# Substitutions in a minibinder against Mesorhizobium phosphatidylethanolamine-binding protein

Target, phosphatidylethanolamine-binding protein from Mesorhizobium: MMFASPAFDNDAVVPRRYTCGGEDVSPPFKWQGAPEGTKSFALTCHDPDAPSGTFFHWAIFDIPSSQLQLAERLPRTETFADGTKQAVNDFGRIGYAGPCPPKGHGIHHYHFRLFALDVDHLDLDKADCRQVQVALQAHILAFTEIVGCFQR

Starting binder: MRKKDKVTMIYSYFKGDYYLAFYFDADSKIVKIESKGKKFSKKEIKKQAKKAIKLAKEFQKTLK

A model of the two together, with the target as the first chain:
């Protein structure tokens, strides 16, 4: 399964537009070549370097298997018209919240992980990112990631 | 990574809890190969690399 962001390379700095220092909107992603039997996709973003431990910035799931990309600046809604859903992030908001590391704390690494799943739905409502992460584990057909860096 | 290869795309091949990943630069060249858990045979790696290179060339055009 091929995975990329049109906006930044792996291990590159996340553009300010997608961080708390800018518009704080979701980055774009594209993928292709998911395994046979894929019925949905999920994408998560987490920061393992946060002072409080692993911090979840985003979980978007129930993405239809016909959908092979996410545009930037997705709305902060729980449910999309195509059945795609977003969880509550660790800031307490639905959808994406960008890198916002404490000033002077050093470089944080933001793991954007794409999952191909063997189910069309995770059957979650009003879930947080950790609940999504737990629910998808038994359904993973493939997984890949891109890491973005940011510091203030 | 100052002047090390930029990675624009990552191809993954995943089987159970094991994966094989190919990291591609902007010229669709493999710059890193990574695996976790299972040791993949040299033959399987070559097979997946051929698939990954073909897909990378087509996919690179869609990123612009």
């Amino acid at each position: 399964m091929m995975f990329a962001s049109p906006a930044f390379d792996n291990d590159a700095v996340v553009p300010r537009r997608y961080t708390c220092g800018g518009e704080d909107v979701s980055p774009p992603f594209k993928w292709q070549g998911a395994p046979e039997g894929t019925k949905s996709f999920a994408l998560t973003c987490h920061d393992p370097d946060a002072p409080s431990g692993t911090f979840f910035h985003w979980a978007i799931f129930d993405i239809p298997s016909s959908q092979l990309q996410l545009a930037e600046r997705l709305p902060r809604t729980e449910t999309f018209a195509d059945g795609t859903k977003q969880a509550v992030n660790d800031f307490g908001r639905i959808g994406y919240a960008g890198p916002c590391p404490p000033k002077g704390h050093g470089i944080h690494h933001y793991h954007f992980r794409l999952f191909a799943l063997d189910v069309d739905h995770l059957d979650l409502d009003k879930a947080d990112c950790r609940q999504v992460q737990v629910a998808l584990q038994a359904h993973i057909l493939a997984f890949t990631e891109i890491v973005g860096c940011f510091q203030r | 990574m100052r002047k090390k290869d930029k990675v624009t795309m990552i191809y993954s091949y995943f089987k159970g809890d094991y994966y094989l990943a190919f990291y591609f630069d902007a010229d669709s060249k493999i710059v890193k190969i990574e695996s976790k858990g299972k040791k993949f045979s040299k033959k399987e790696i070559k097979k997946q690399a051929k698939k990954a290179i073909k897909l990378a060339k087509e996919f690179q055009k869609t990123l612009k």

All structures and outcomes here were computed, and none was tested by experiment.

## Asparagine in place of Thr8, glutamate in place of Phe59

As long as it included Asn8 and Glu59, the binder was predicted to underperform the incumbent, the starting design. No reliable pose emerged. On the binder's first strand, Thr8 had only grazed the target, whereas Phe59 on its helix had packed against target Met2, Ala4, Lys30, Trp31 and Gln32. Replacing that ring with a carboxylate was the likelier cause, though neither substitution was tried alone.

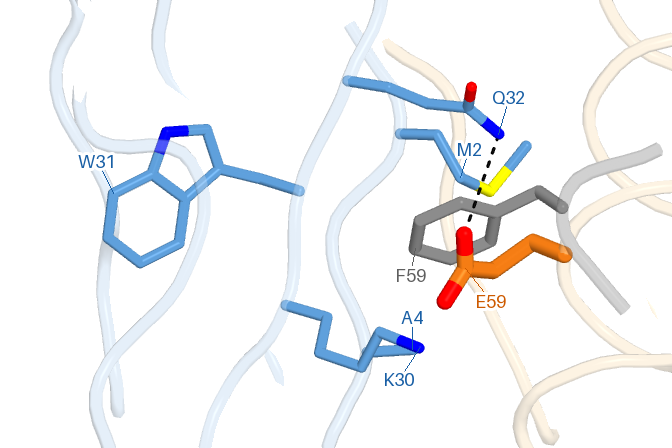
Glutamate in place of Phe59 near target Met2, Ala4, Lys30, Trp31 and Gln32, with the old side chain gray, the new one orange and target residues blue. Throughout, dashed lines are the polar contacts of just the one model drawn; only those that persist from model to model count as bonds in the text.

## Leucine in place of Lys15, isoleucine in place of Ser35

The prediction for Leu15 and Ile35 on the target was a large improvement, and this candidate became the incumbent. Neither position, on the first and third strands, touched the target consistently before or after, so the contacts did not explain the gain. The more hydrophobic side chains may have steadied the binder's own sheet.

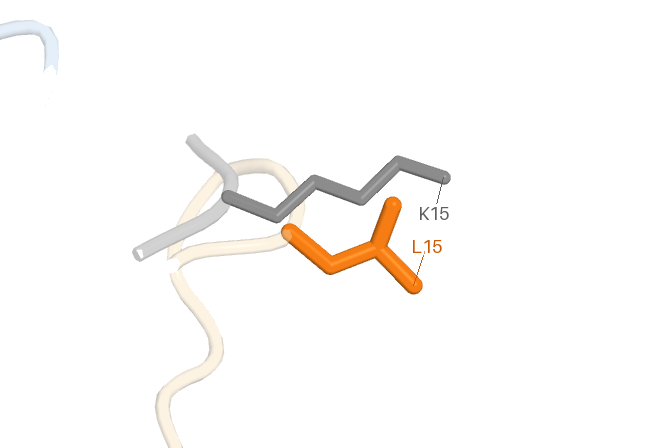
Leucine in place of Lys15, with no target residue near enough to draw.

## Lysine in place of Ile10, lysine in place of Ile35

The candidate with Lys10 and Lys35 was predicted to be strongly affinity-lowering, and its pose was uncertain. Binder Ile10 had formed a backbone hydrogen bond with target Phe3 and packed against Asn10 and Thr144. A flexible, charged side chain probably suited that site poorly, although losing the newly adopted Ile35 could also have mattered.

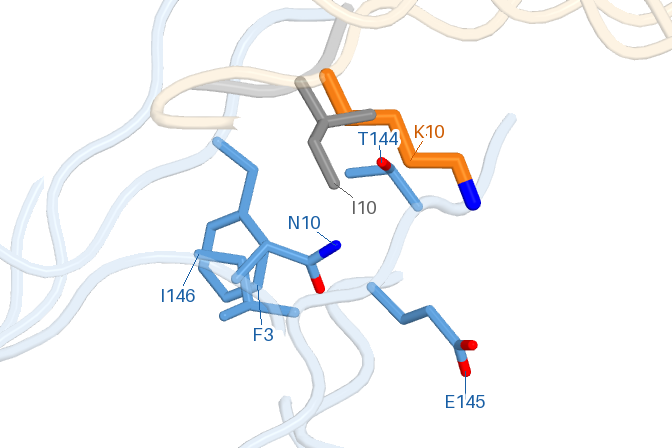
Lysine in place of Ile10, with target Phe3, Asn10 and Thr144.

## Asparagine in place of Phe14, arginine in place of Gln48

Carrying Asn14 and Arg48, the binder formed a predicted interaction that matched the incumbent's, and the incumbent stayed. Phe14, on the first strand, had packed against target Ala142 and Phe143. Asparagine kept the Ala142 contact and hydrogen-bonded to the Phe143 backbone, while binder Tyr19 now packed against Phe143, plausibly making up for the missing ring. Helix position 48 had no lasting target contact with either residue.

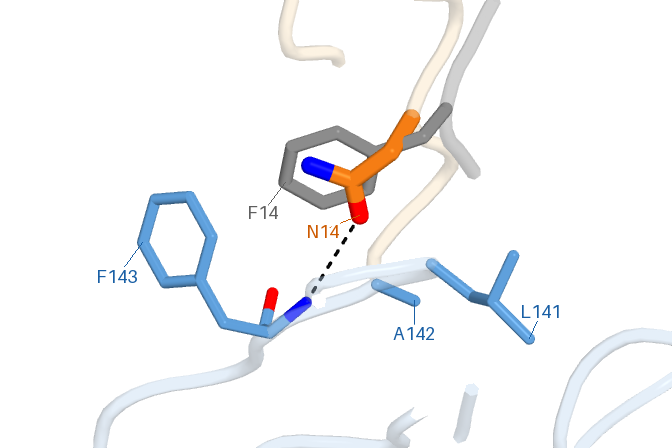
Asparagine in place of Phe14, beside target Leu141, Ala142 and Phe143.

## Methionine in place of Phe14, arginine in place of Ala56

With Met14 and Arg56 included, the binder was expected to fall far short of the incumbent, and it could not be placed with confidence. Ala56 had sat on the helix, just brushing target Met2, where a long, charged arginine may have found no room. Methionine preserved the hydrophobic character of position 14 and seemed the milder change.

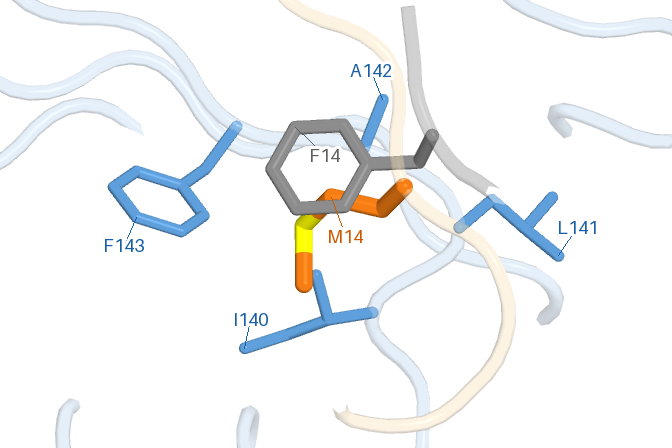
Methionine in place of Phe14, with target Ile140, Leu141, Ala142 and Phe143.

## Methionine in place of Ala52, glutamate in place of Leu55

Modelling of Met52 and Glu55 on the target pointed to severe impairment, with no dependable pose. On the helix, Leu55 had packed against target Met2 and Gln32, and Ala52 had lightly touched Met2. Added charge or added bulk could each have disturbed the nonpolar surroundings of that target methionine.

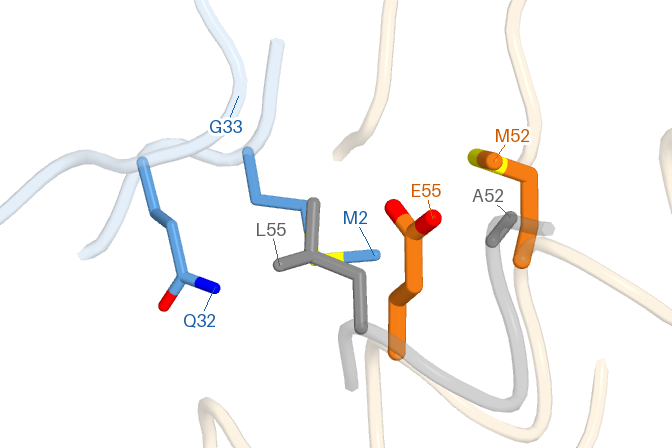
Glutamate in place of Leu55 and methionine in place of Ala52, near target Met2, Gln32 and Gly33.

## Lysine in place of Phe14, glutamate in place of Ala56

The candidate with Lys14 and Glu56 was computed to lower affinity sharply, and its placement was unresolved. Lysine put a charge where Phe14 had met target Ala142 and Phe143. However, replacements of Ala56 with either charge had now accompanied heavy losses, suggesting that this spot near target Met2 needed a small, neutral residue.

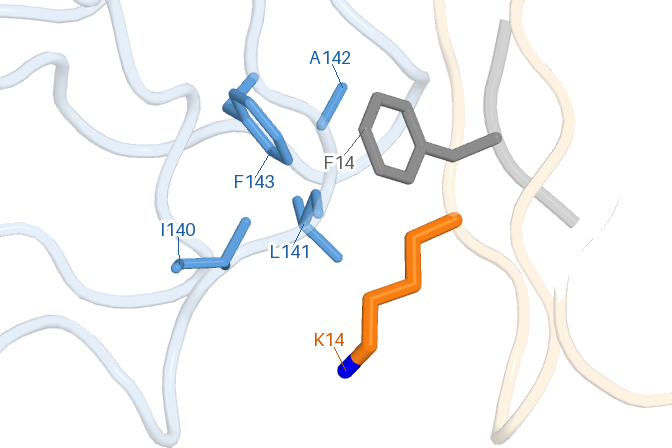
Lysine in place of Phe14, facing target Ile140, Leu141, Ala142 and Phe143.

## Serine in place of Tyr11, leucine in place of Phe59

Carrying Ser11 and Leu59, the binder had a far weaker predicted interaction than the incumbent and no trustworthy pose. Tyr11, on the first strand, had covered target Met1 and Met2, and Phe59 had reached Met2 from the helix. Both substitutions removed an aromatic ring, probably leaving too little surface to enclose that methionine.

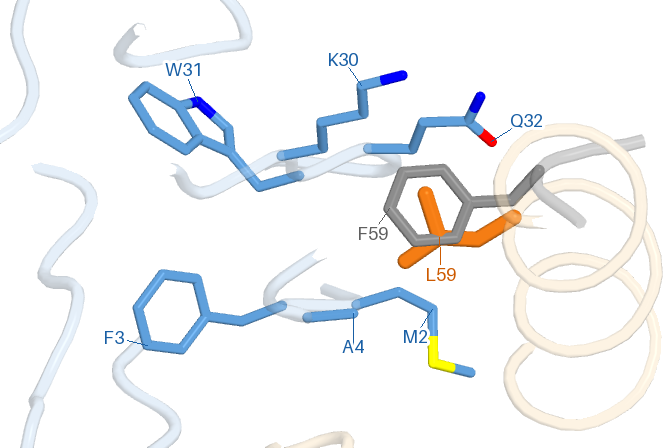
Leucine in place of Phe59, among target Met2, Phe3, Ala4, Lys30, Trp31 and Gln32.

## Histidine in place of Tyr23, tyrosine in place of Leu63

As long as His23 and Tyr63 were present, the binder was predicted to trail the incumbent by a wide margin, with an uncertain pose. Leu63, at the helix end, had packed against target Ala4 and Lys30, while Tyr23 on the second strand had only skimmed target Asn10. Tyrosine may have crowded the helix end, or histidine may have unsettled the binder's sheet.

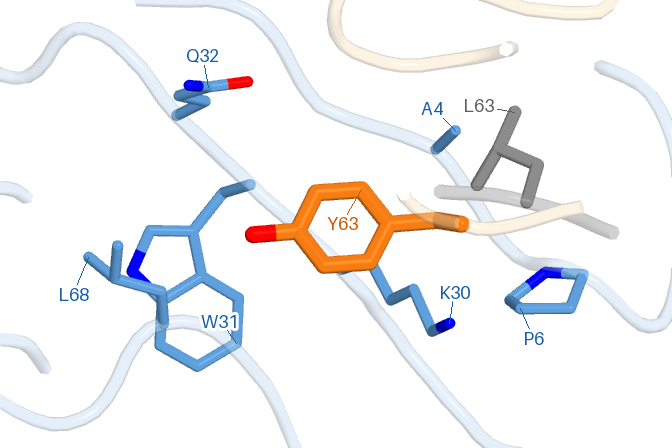
Tyrosine in place of Leu63, laid onto the earlier design's pose, with target Ala4, Pro6, Lys30 and Leu68.

## Isoleucine in place of Thr8, asparagine in place of Phe14

Ile8 and Asn14 on the target were a probable wash in the prediction, leaving the incumbent unchanged. Like threonine, Ile8 made only glancing contact with target Ala4 and Asp9. Asn14 again packed against target Ala142 and bonded to the Phe143 backbone, and binder Tyr19 again met Phe143. The repeat suggested that position 14 did not require a ring.

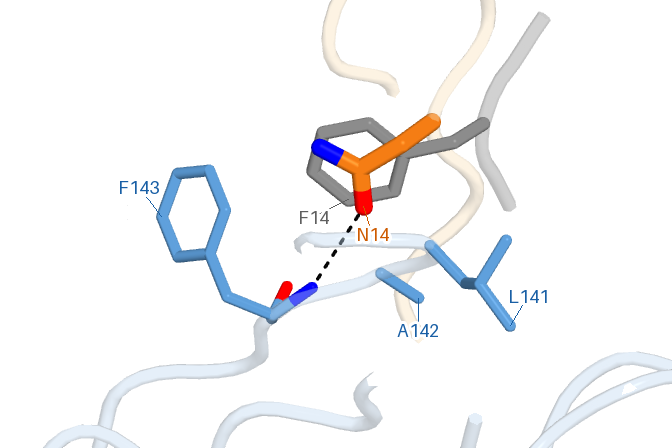
Asparagine in place of Phe14, next to target Leu141, Ala142 and Phe143.

## Arginine in place of Lys6, alanine in place of Met9

The candidate with Arg6 and Ala9 was predicted to be affinity-enhancing and became the incumbent. In the loop before the first strand, Lys6 had hardly reached target Asp9, whereas arginine packed against it and formed a salt bridge. Ala9 kept methionine's contact with target Met2, and binder Phe59 gained one with Phe3. The charge pairing, a roomier fit around Met2, or both could have contributed.

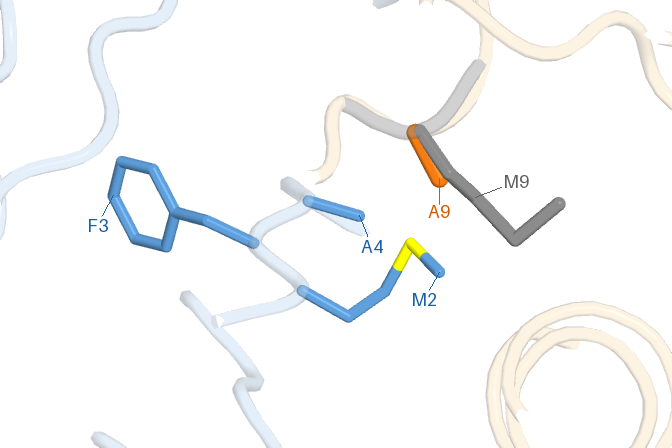
Alanine in place of Met9, with target Met2, Phe3 and Ala4.

## Isoleucine in place of Val7, phenylalanine in place of Ile10

Carrying Ile7 and Phe10, the binder was modelled as interacting far more weakly than the incumbent, without a credible pose. Val7, in the loop, had packed against target Asn10 and paired with its backbone, and isoleucine was a conservative replacement. A rigid ring where Ile10 had fitted against target Asn10 and Thr144 seemed more likely to disrupt the strand pairing.

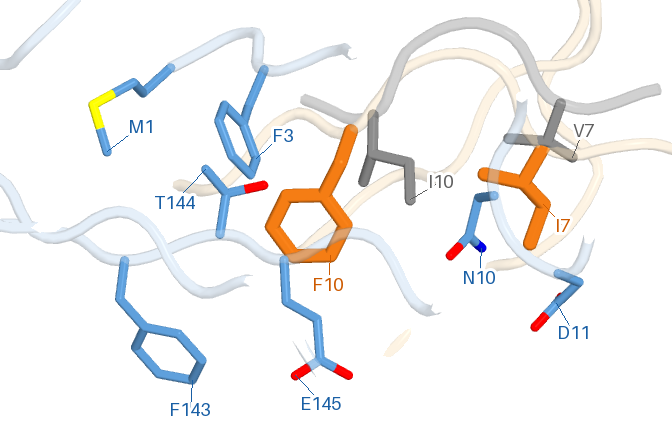
Phenylalanine in place of Ile10 and isoleucine in place of Val7, with target Phe3, Asn10 and Thr144.

## Methionine in place of Phe14, lysine in place of Tyr18

With Met14 and Lys18 included, the binder was predicted to outbind the incumbent, which it replaced. Methionine kept the packing against target Ala142 and Phe143 and extended it to Ile140, perhaps through its flexibility. Position 18, on the second strand, had no persistent target contact either way, but neighbouring Tyr19 now packed against Phe143 and hydrogen-bonded to its backbone. Neither substitution could take sole credit, though the result cast further suspicion on Arg56, Met14's earlier partner.

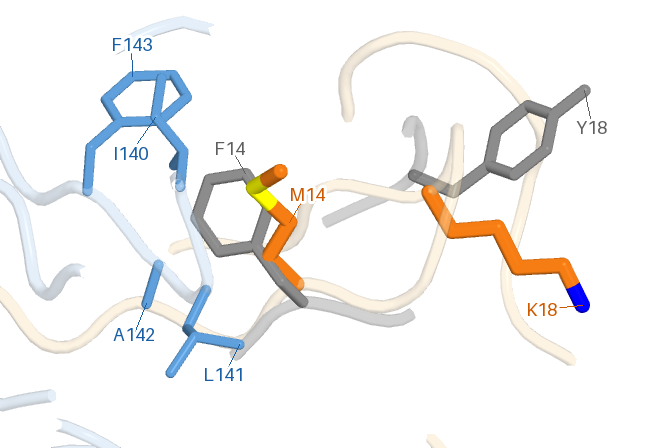
Methionine in place of Phe14 and lysine in place of Tyr18, with target Ile140, Ala142 and Phe143.

## Leucine in place of Ile10, leucine in place of Ser12

The computed verdict for Leu10 and Leu12 on the target was heavy impairment, with no convincing pose. Binder Ser12 had paired with the backbone of target Met1 and hydrogen-bonded to Thr144 and the Phe143 backbone. Leucine offered no side-chain hydrogen bond there. At position 10 it also lacked isoleucine's beta-branching, which favors strands, as had the lysine and phenylalanine tried before.

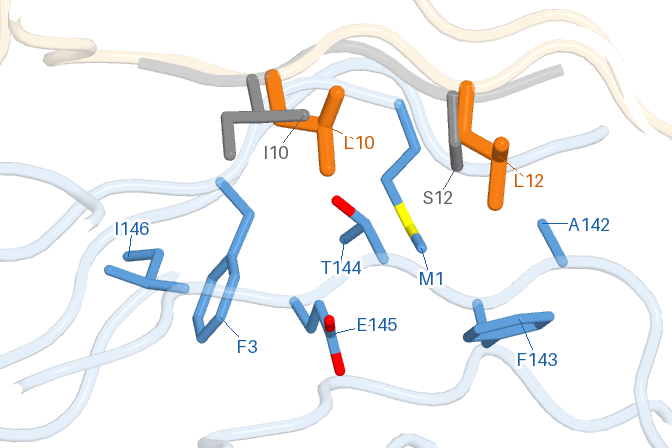
Leucine in place of both Ile10 and Ser12, with target Met1, Phe3, Phe143 and Thr144.

## Methionine in place of Tyr11, tyrosine in place of Phe59

The candidate with Met11 and Tyr59 was predicted to be strongly affinity-lowering. Met11 still packed against target Met1 and Met2, but Tyr59 held Met2, Ala4 and Lys30 while losing Phe3, Trp31 and Gln32. Binder Leu55 also lost target Met2 and Gln32, and Leu63 lost Ala4. This pattern suggested that the added hydroxyl displaced the helix, although Met11 could have shared the blame.

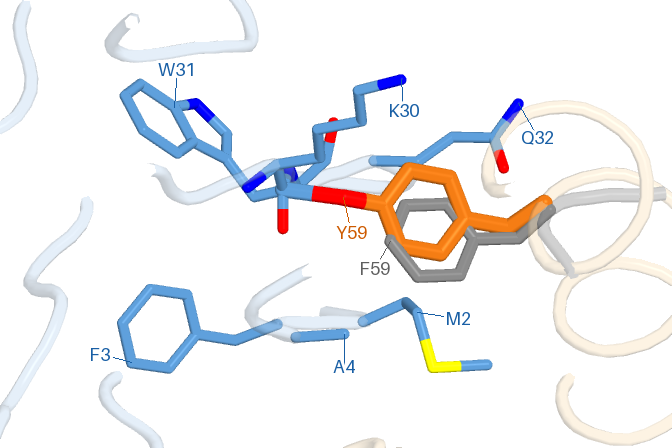
Tyrosine in place of Phe59, with target Met2, Phe3, Ala4, Lys30, Trp31 and Gln32.

## Glutamine in place of Ser12, tyrosine in place of Thr62

Carrying Gln12 and Tyr62, the binder formed a weaker predicted interaction than the incumbent. Gln12 kept its bonds to the target's Met1 and Phe143 backbone and spread onto Ala142 and Phe143, but the Thr144 hydrogen bond disappeared, as did binder Tyr19's bond to Phe143. Near the helix end, Tyr62 retained the backbone bond to target Lys30, packed against Lys30, Gln32 and Leu68, and bonded to the Leu68 backbone. The broader contact apparently did not offset the disturbed bonding around position 12.

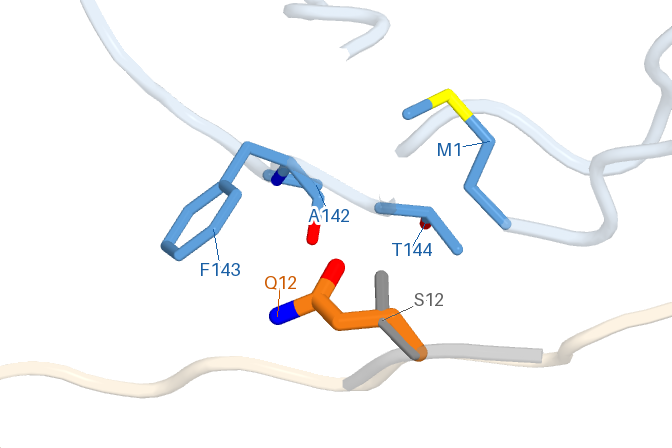
Glutamine in place of Ser12, with target Met1, Ala142, Phe143 and Thr144.

## Isoleucine in place of Val7, arginine in place of Thr8

As long as it included Ile7 and Arg8, the binder was expected to track the incumbent closely, and the incumbent stayed. Ile7 reproduced valine's contacts with target Asn10, further implicating Phe10 in the earlier loss. Arg8 turned a glancing contact into a salt bridge with target Asp9 and hydrogen bonds to the Ser5 and Pro6 backbone. These probably added little on an exposed loop already engaged by the incumbent's Arg6.

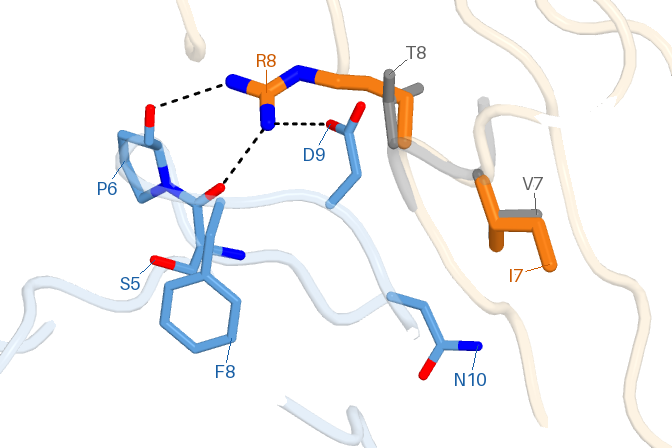
Arginine in place of Thr8 and isoleucine in place of Val7, with target Ser5, Pro6, Asp9 and Asn10.

## Methionine in place of Val7, asparagine in place of Ala9

Met7 and Asn9 on the target were predicted to be a wash and were not adopted. Met7 kept the backbone bond and packing with target Asn10 and reached Asp11, while binder Tyr23 also settled against Asn10. Asn9 touched target Met2 as alanine had. Both binder positions appeared tolerant, perhaps because the backbone pairing survived.

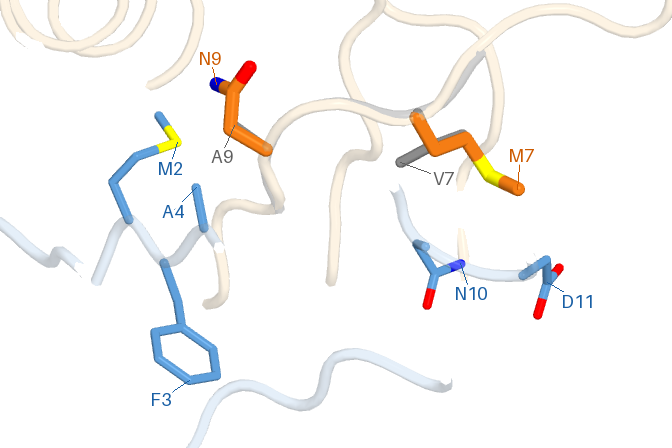
Methionine in place of Val7 and asparagine in place of Ala9, with target Met2, Asn10 and Asp11.

## The resulting design

The best design carried Arg6, Ala9, Met14, Leu15, Lys18 and Ile35. It had a confidently modelled interface and was predicted to bind far better than the start.

Final binder: MRKKDRVTAIYSYMLGDKYLAFYFDADSKIVKIEIKGKKFSKKEIKKQAKKAIKLAKEFQKTLK

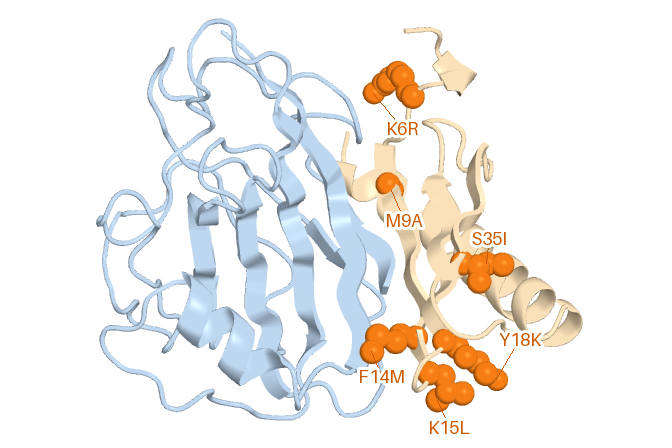
The final complex, with the target pale blue, the binder pale orange and side chains that differ from the start as orange spheres.

## What the target asked of a binder

The predictions favored a binder strand paired with the target's N-terminal strand, with Ile10 bonded to target Phe3 and Ser12 to target Met1. Beta-branched isoleucine and small, polar serine seemed to suit those positions, both also meeting target Thr144. Target Met2 was best surrounded by nonpolar surface from binder Ala9, Tyr11, Phe24, Leu55 and Phe59, with Leu63 continuing onto target Ala4 and Lys30.

At the edges, the models favored Arg6 against target Asp9, and Met14 with Tyr19 along target Ile140 to Phe143. Leu15 and Ile35 were jointly worth keeping despite lacking steady target contact. Binder positions 7, 8, 9 and 14 allowed some variety.

Because substitutions came in pairs, the warnings remained inferences. The predictions argued against replacing binder Ile10, Tyr11 or Phe59, enlarging Ser12, or putting charge on the helix at 55, 56 or 59.